Engineer: The target is glutaredoxin from Marinovum: MSAPRPPMLIYSRSCRPCLRLARLARALSLGQLELRAAEDLPELPAEWRGQPVLCLPDGRSRIGAEAVIRALPGAVCGALVTRSRGKARHPQT

The starting minibinder is: MEEKEEEKEKKLIKMFAVVVFEELLERGNKEGARLVARIFKEEFDDEEIKELVKKFLKKIEKR

Predicted starting complex, target first:
């Protein structure tokens, strides 16, 4: 049984706004989102070049700025969205 | 000067904020929305972003 893979966001260093967005997305994931610069990846698929890419834990990829932005909240906000935690629980002294 | 880079950054951040908060609104996650709003305020000192975050928080809290 393999551990779940963290989501990974591939961004370009030459895109300053993309870097700011990537750092924000990692912060929203509470550190779970892995960030990789495309310039650091030796074997990047040609279809991914020039575009941000989000690699999801289930192995799917979202390619392109709009697709990534639409997929990021579900992929990284999962840690923030707790459906099975009690809503009215108070910590006991 | 390269003021357009700052405009591109702000536009991307606002688009991301809209998508994040719409996802939280769809899920009805008030606790997640509050945490996300704090993160946006900490990461950005921009009045437009702060107002956008405030508007979404009001929408989520009313649900």
């Amino acid at each position: 049984m393999s551990a779940p893979r963290p989501p990974m966001l591939i961004y370009s260093r030459s895109c300053r706004p993309c870097l700011r967005l990537a750092r924000l997305a990692r912060a929203l994931s509470l550190g779970q989102l892995e960030l990789r610069a495309a310039e650091d990846l030796p074997e990047l698929p040609a279809e991914w070049r020039g575009q941000p890419v989000l690699c999801l834990p289930d192995g799917r990829s979202r390619i392109g700025a709009e697709a990534v932005i639409r997929a990021l909240p579900g992929a990284v906000c999962g840690a923030l969205v707790t459906r099975s935690r009690g809503k009215a629980r108070h910590p006991q002294t | 000067m390269e003021e357009k880079e700052e405009e591109k950054e702000k536009k991307l951040i606002k688009m991301f904020a809209v998508v994040v908060f719409e996802e939280l609104l769809e899920r009805g996650n008030k606790e997640g929305a509050r945490l996300v709003a704090r993160i946006f305020k900490e990461e950005f000192d921009d009045e437009e972003i702060k107002e956008l975050v405030k508007k979404f928080l009001k929408k989520i809290e009313k649900r």

Where do they meet?

Analyst: Two binder helices cover a largely helical, hydrophobic target surface, including Pro17, Leu21, Leu24, Leu28, Ile69, Pro73 and Leu80, alongside charged Arg20. All structures and outcomes here are computed, not measured.

Engineer: How's binding affected by giving the binder lysine in place of Phe16, serine in place of Asn29 and tyrosine in place of Phe44?

Analyst: Negatively, by prediction, and no reliable pose emerges. Phe16 sits among target Leu21, Leu24, Leu28 and Leu72, where burying a charge is plausibly costly, though this step doesn't isolate that.

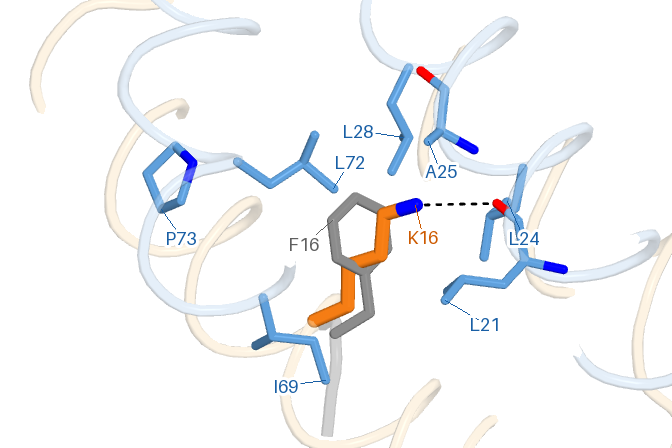
Lysine (orange) in place of binder Phe16 (gray), with target residues including Leu21, Leu28 and Leu72 in blue. Only one of the repeated predictions is pictured each time, with dashes for its possible hydrogen bonds; the text follows the consensus of the predictions, so the two can differ.

Engineer: With isoleucine in place of Glu5 and tyrosines in place of Leu12 and Leu35, how well does it bind?

Analyst: Probably about as well as before, so the baseline stays. In the model, position 12 shifts from target Pro17 to Ala65 and Ile69. Tyr35 trades target Leu80 for Leu28, Leu30 and a hydrogen bond to Ala27's backbone. Gains may offset losses.

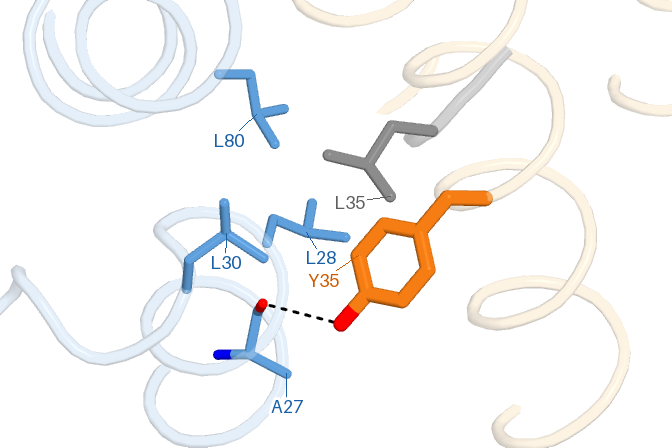
Tyrosine in place of binder Leu35, with target Ala27, Leu28, Leu30 and Leu80.

Engineer: Does tryptophan in place of Glu23, with tyrosine in place of Phe40, make it stick better?

Analyst: No, predicted binding stays roughly level, and neither is kept. Glu23 rests against target Pro73, and Phe40 against target Leu24 and Leu28. Where their replacements sit is uncertain.

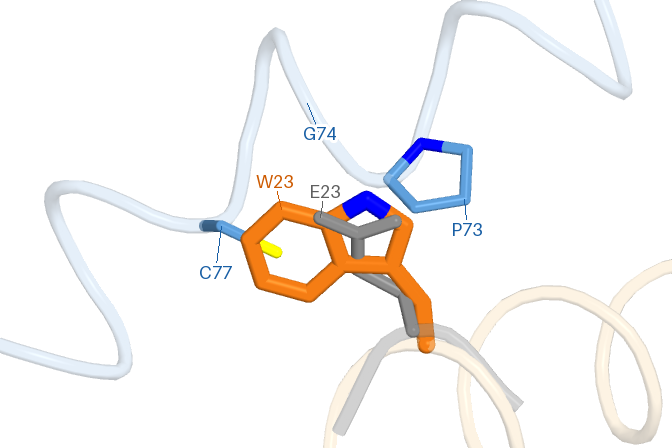
Tryptophan in place of binder Glu23, with target Pro73, Gly74 and Cys77.

Engineer: Is a variant with serines in place of Val20 and Glu23 and isoleucine in place of Glu43 better, worse or the same?

Analyst: Worse, as modelled, with no dependable pose. Val20 and Glu23 both meet target Pro73, and small polar serines may cover its ring poorly.

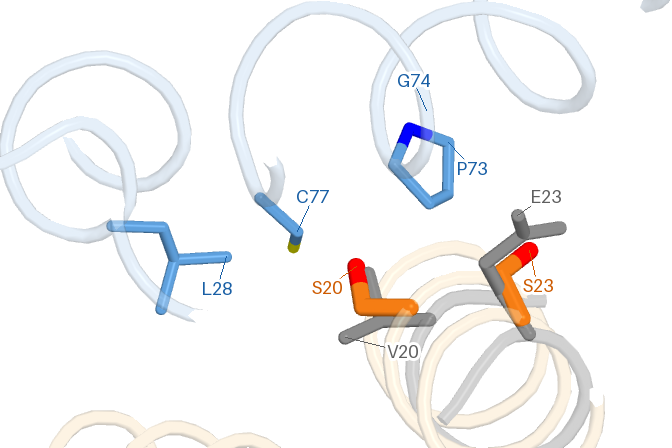
Serines in place of binder Val20 and Glu23, overlaid on the earlier pose, with target Leu28, Pro73 and Cys77.

Engineer: How's binding affected by lysine in place of Leu12 and leucines in place of Phe16 and Phe44?

Analyst: The predicted effect is negative. Leu12 contacts target Pro17, a nonpolar surface that may suit lysine less, but without a trustworthy pose the cause remains open.

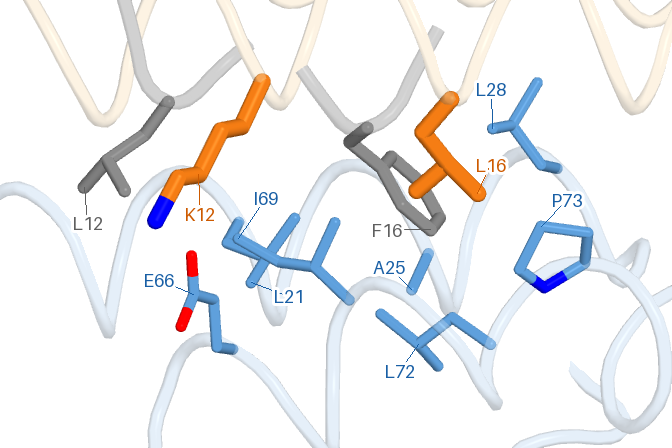
Leucine in place of binder Phe16 and lysine in place of Leu12, with target Leu21, Glu66 and Ile69.

Engineer: With proline in place of Met1, leucine in place of Phe16 and asparagine in place of Glu43, how well does it bind?

Analyst: Better than before, the prediction says, and this becomes the baseline. Leu16 keeps the target's leucine cluster, giving up Ala25 and Pro73 for Ile69. Asn43 exchanges packing against target Leu24 for a backbone hydrogen bond with Arg20. Pro1 makes no lasting contact, and Val20 loosens from target Pro73. Leucine is evidently tolerated at 16, suggesting the previous step's setback involves its companions.

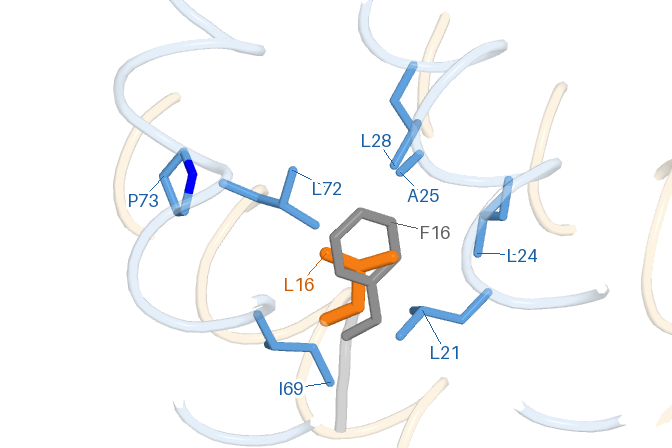
Leucine in place of binder Phe16, with target Leu21, Leu24, Leu28, Ile69 and Leu72.

Engineer: Does it stick better with leucine in place of Lys8, asparagine in place of binder Leu24 and histidine in place of Arg27?

Analyst: No, predicted binding is far worse, and the pose is unresolved. Binder Leu24 and Arg27 cover target Cys77, with Arg27 also reaching Val81. A polar amide and a shorter histidine may leave that patch poorly covered.

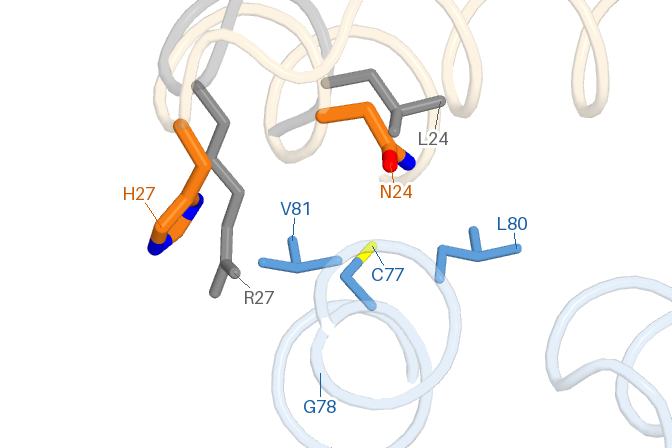
Histidine in place of binder Arg27 and asparagine in place of Leu24, with target Cys77, Leu80 and Val81.

Engineer: Arginine in place of Glu31, isoleucine in place of Val36 and tryptophan in place of Phe44: better, worse or the same?

Analyst: Worse, by prediction. Val36 meets target Leu28 and Phe44 meets target Leu24. Larger side chains might crowd these spots, but there is no firm pose to confirm it.

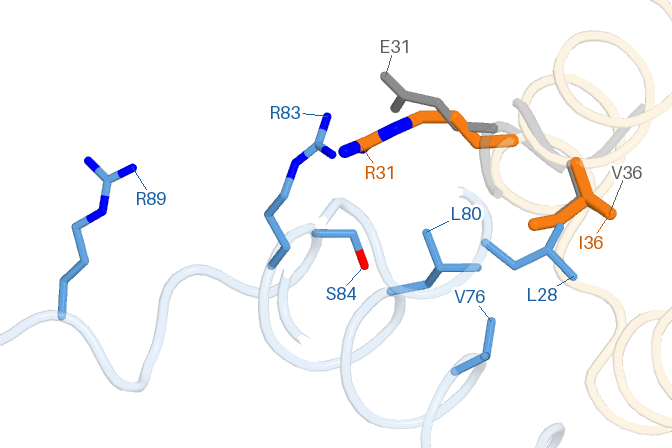
Isoleucine in place of binder Val36 and arginine in place of Glu31, with target Leu28, Leu80 and Ser84.

Engineer: How's binding affected by methionine in place of Leu12, isoleucine in place of Val20 and proline in place of Phe44?

Analyst: Very negatively, in the model, which cannot place the binder confidently. Baseline Leu12 lies against target Ala65 and Ile69, and Phe44 against target Leu24. Altered packing or a proline-constrained loop could be responsible.

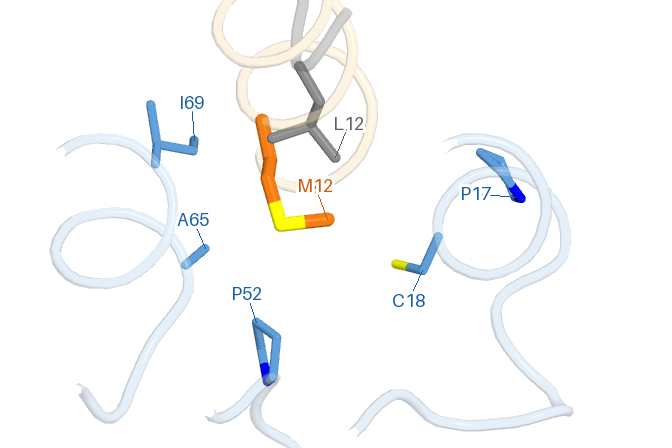
Methionine in place of binder Leu12, with target Pro17, Ala65 and Ile69.

Engineer: With arginine in place of Glu7, methionine in place of Lys8 and isoleucine in place of Leu35, how well does it bind?

Analyst: It is expected to bind better, and all three carry forward. Met8 settles onto target Pro17, which lysine only grazes, plausibly adding hydrophobic coverage. Ile35 retains target Leu80, while Arg7 has no stable contact. Their contributions aren't separated.

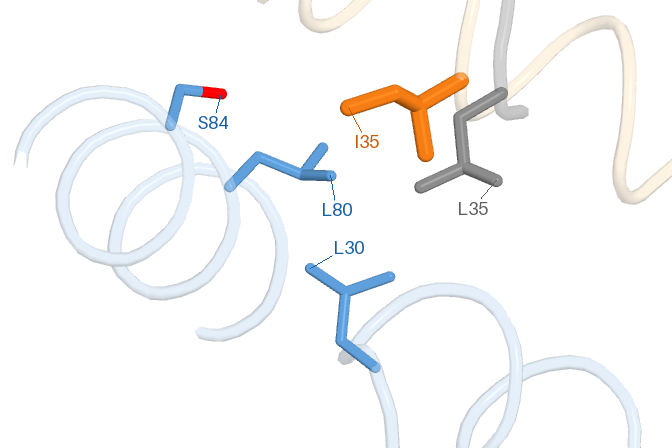
Isoleucine in place of binder Leu35, with target Leu30, Leu80 and Ser84.

Engineer: Does alanine in place of Glu23, with glutamate in place of Gly32, make it stick better?

Analyst: No, computed binding is much worse, with no settled pose. Alanine may lose Glu23's reach to target Pro73 and Cys77, while Glu32 would bring bulk and charge near target Leu80.

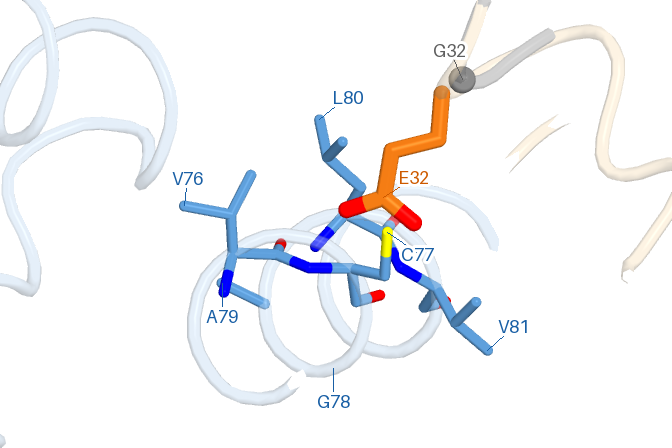
Glutamate in place of binder Gly32, overlaid on the earlier pose, with target Cys77, Leu80 and Val81.

Engineer: Is arginine in place of Glu6, with valine in place of Phe44, better, worse or the same?

Analyst: Far better, by prediction, making it the baseline. The contacts don't explain this. Arg6 has no consistent partner, and in the loop Val44 only brushes target Leu24, whereas phenylalanine lies against both that residue and Arg20.

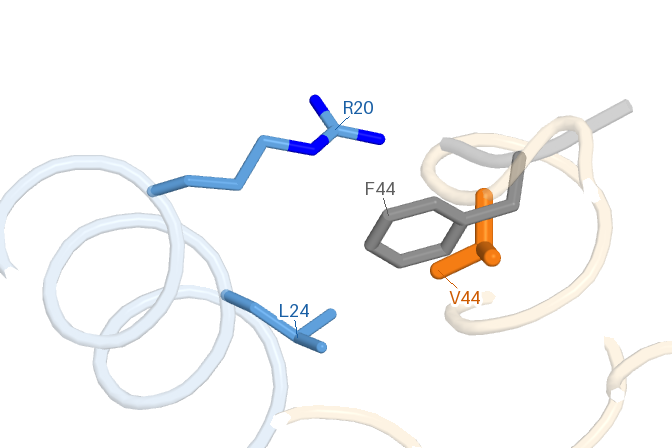
Valine in place of binder Phe44, with target Arg20 and Leu24.

Engineer: How's binding affected by tyrosine in place of binder Leu24, alanine in place of Val36 and asparagine in place of Asp45?

Analyst: Negatively, as computed. Tyr24 keeps target Cys77 and adds Leu80, but Ala36 scarcely reaches target Leu28, a loss that may outweigh the gain. Position 45 stays out of steady contact.

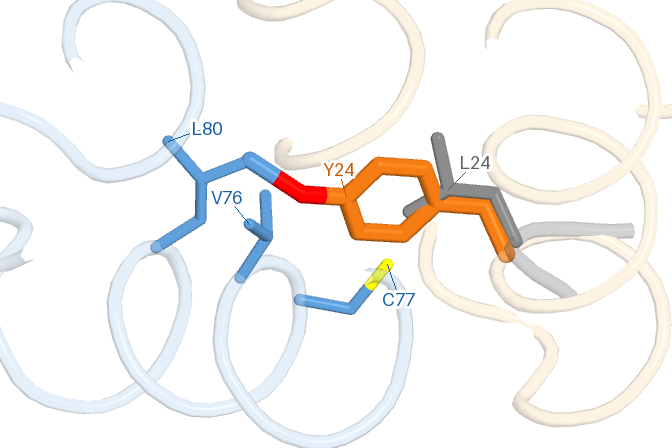
Tyrosine in place of binder Leu24, with target Val76, Cys77 and Leu80.

Engineer: With valine in place of Ala17 and glutamate in place of Gly32, how well does it bind?

Analyst: Probably less well, the model indicates. Glu32 meets target Leu80 and Val81 and hydrogen-bonds to the latter's backbone, while Val17 adds no lasting contact. Binder Val36 loses target Leu28, again suggesting that this packing matters.

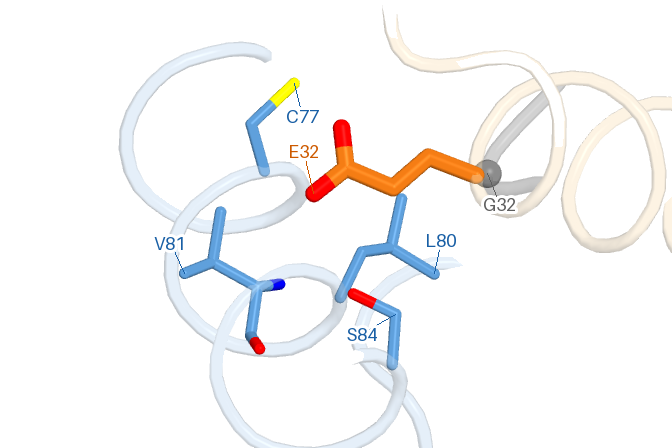
Glutamate in place of binder Gly32, with target Cys77, Leu80, Val81 and Ser84.

Engineer: Does it stick better with aspartate in place of Glu9, methionine in place of Arg27 and arginine in place of Glu31?

Analyst: No, predicted binding falls sharply. Asp9 preserves the salt bridge to target Arg20, but position 27 moves from target Cys77 to Val81, and position 31 loses its faint touch on target Ser84 and Lys87. These modest shifts don't clearly explain the drop.

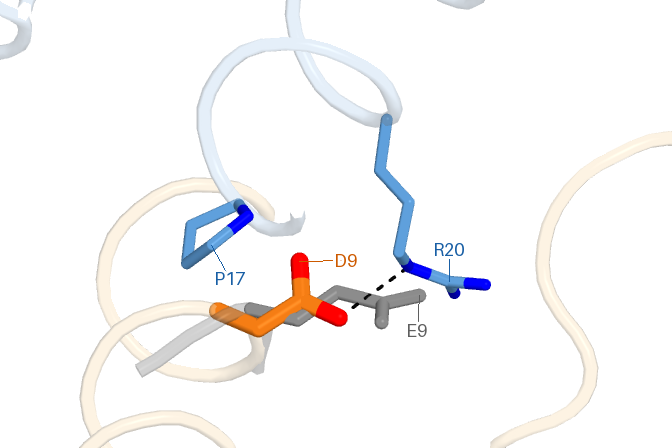
Aspartate in place of binder Glu9, with target Pro17 and Arg20.

Engineer: Tyrosine in place of Glu9, alanine in place of Gly32 and arginine in place of Asn43: better, worse or the same?

Analyst: Far worse, as modelled. Tyr9 still touches target Pro17 and Arg20 but cannot form the salt bridge. Binder Met8 loses target Pro17, and binder Leu24 and Arg27 lose target Cys77. Gains, including Ala32 against target Leu80 and Arg43 against target Leu24, apparently don't compensate.

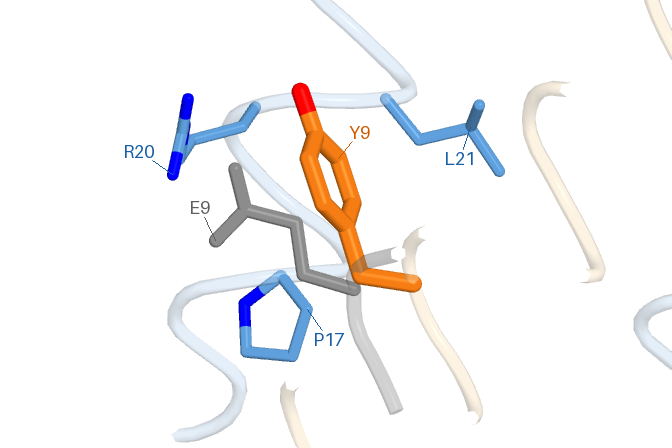
Tyrosine in place of binder Glu9, with target Pro17, Arg20 and Leu21.

Engineer: Which design is best overall?

Analyst: The baseline carrying Pro1, Arg6, Arg7, Met8, Leu16, Ile35, Asn43 and Val44. It has a confidently modelled interface and is predicted to bind far better than the start: PEEKERRMEKKLIKMLAVVVFEELLERGNKEGARIVARIFKENVDDEEIKELVKKFLKKIEKR

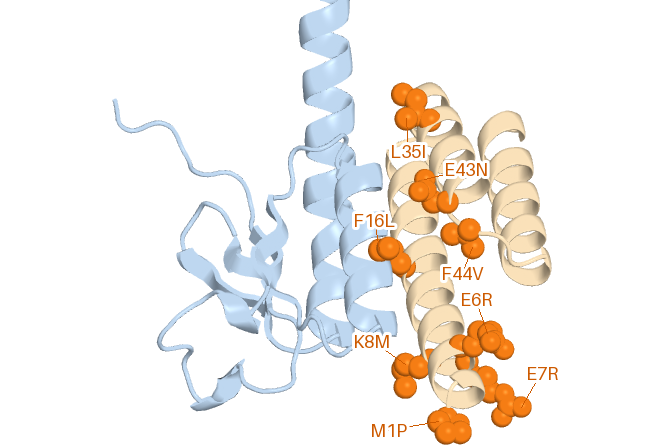
The final complex, with the target pale blue, the binder pale orange and substituted side chains as orange spheres.

Engineer: What does this target want from a binder?

Analyst: The predictions favor a hydrophobic core: binder Leu16 in the target's leucine cluster, binder Leu12, Met15, Val19 and Val20 along target Ile69 and Pro73, and binder Val36, Ile39 and Phe40 around target Leu28. Flanking it, they favor Met8 on target Pro17, Ile35 on target Leu80, acidic Glu9 paired with target Arg20, and the reach of binder Glu23, Leu24 and Arg27 over target Cys77.

They disfavor designs with lysine at binder position 12 or 16, small residues at 23 or 36, or glutamate at 32, and position 44 needs no aromatic ring. Because the substitutions come in groups, each preference is an inference.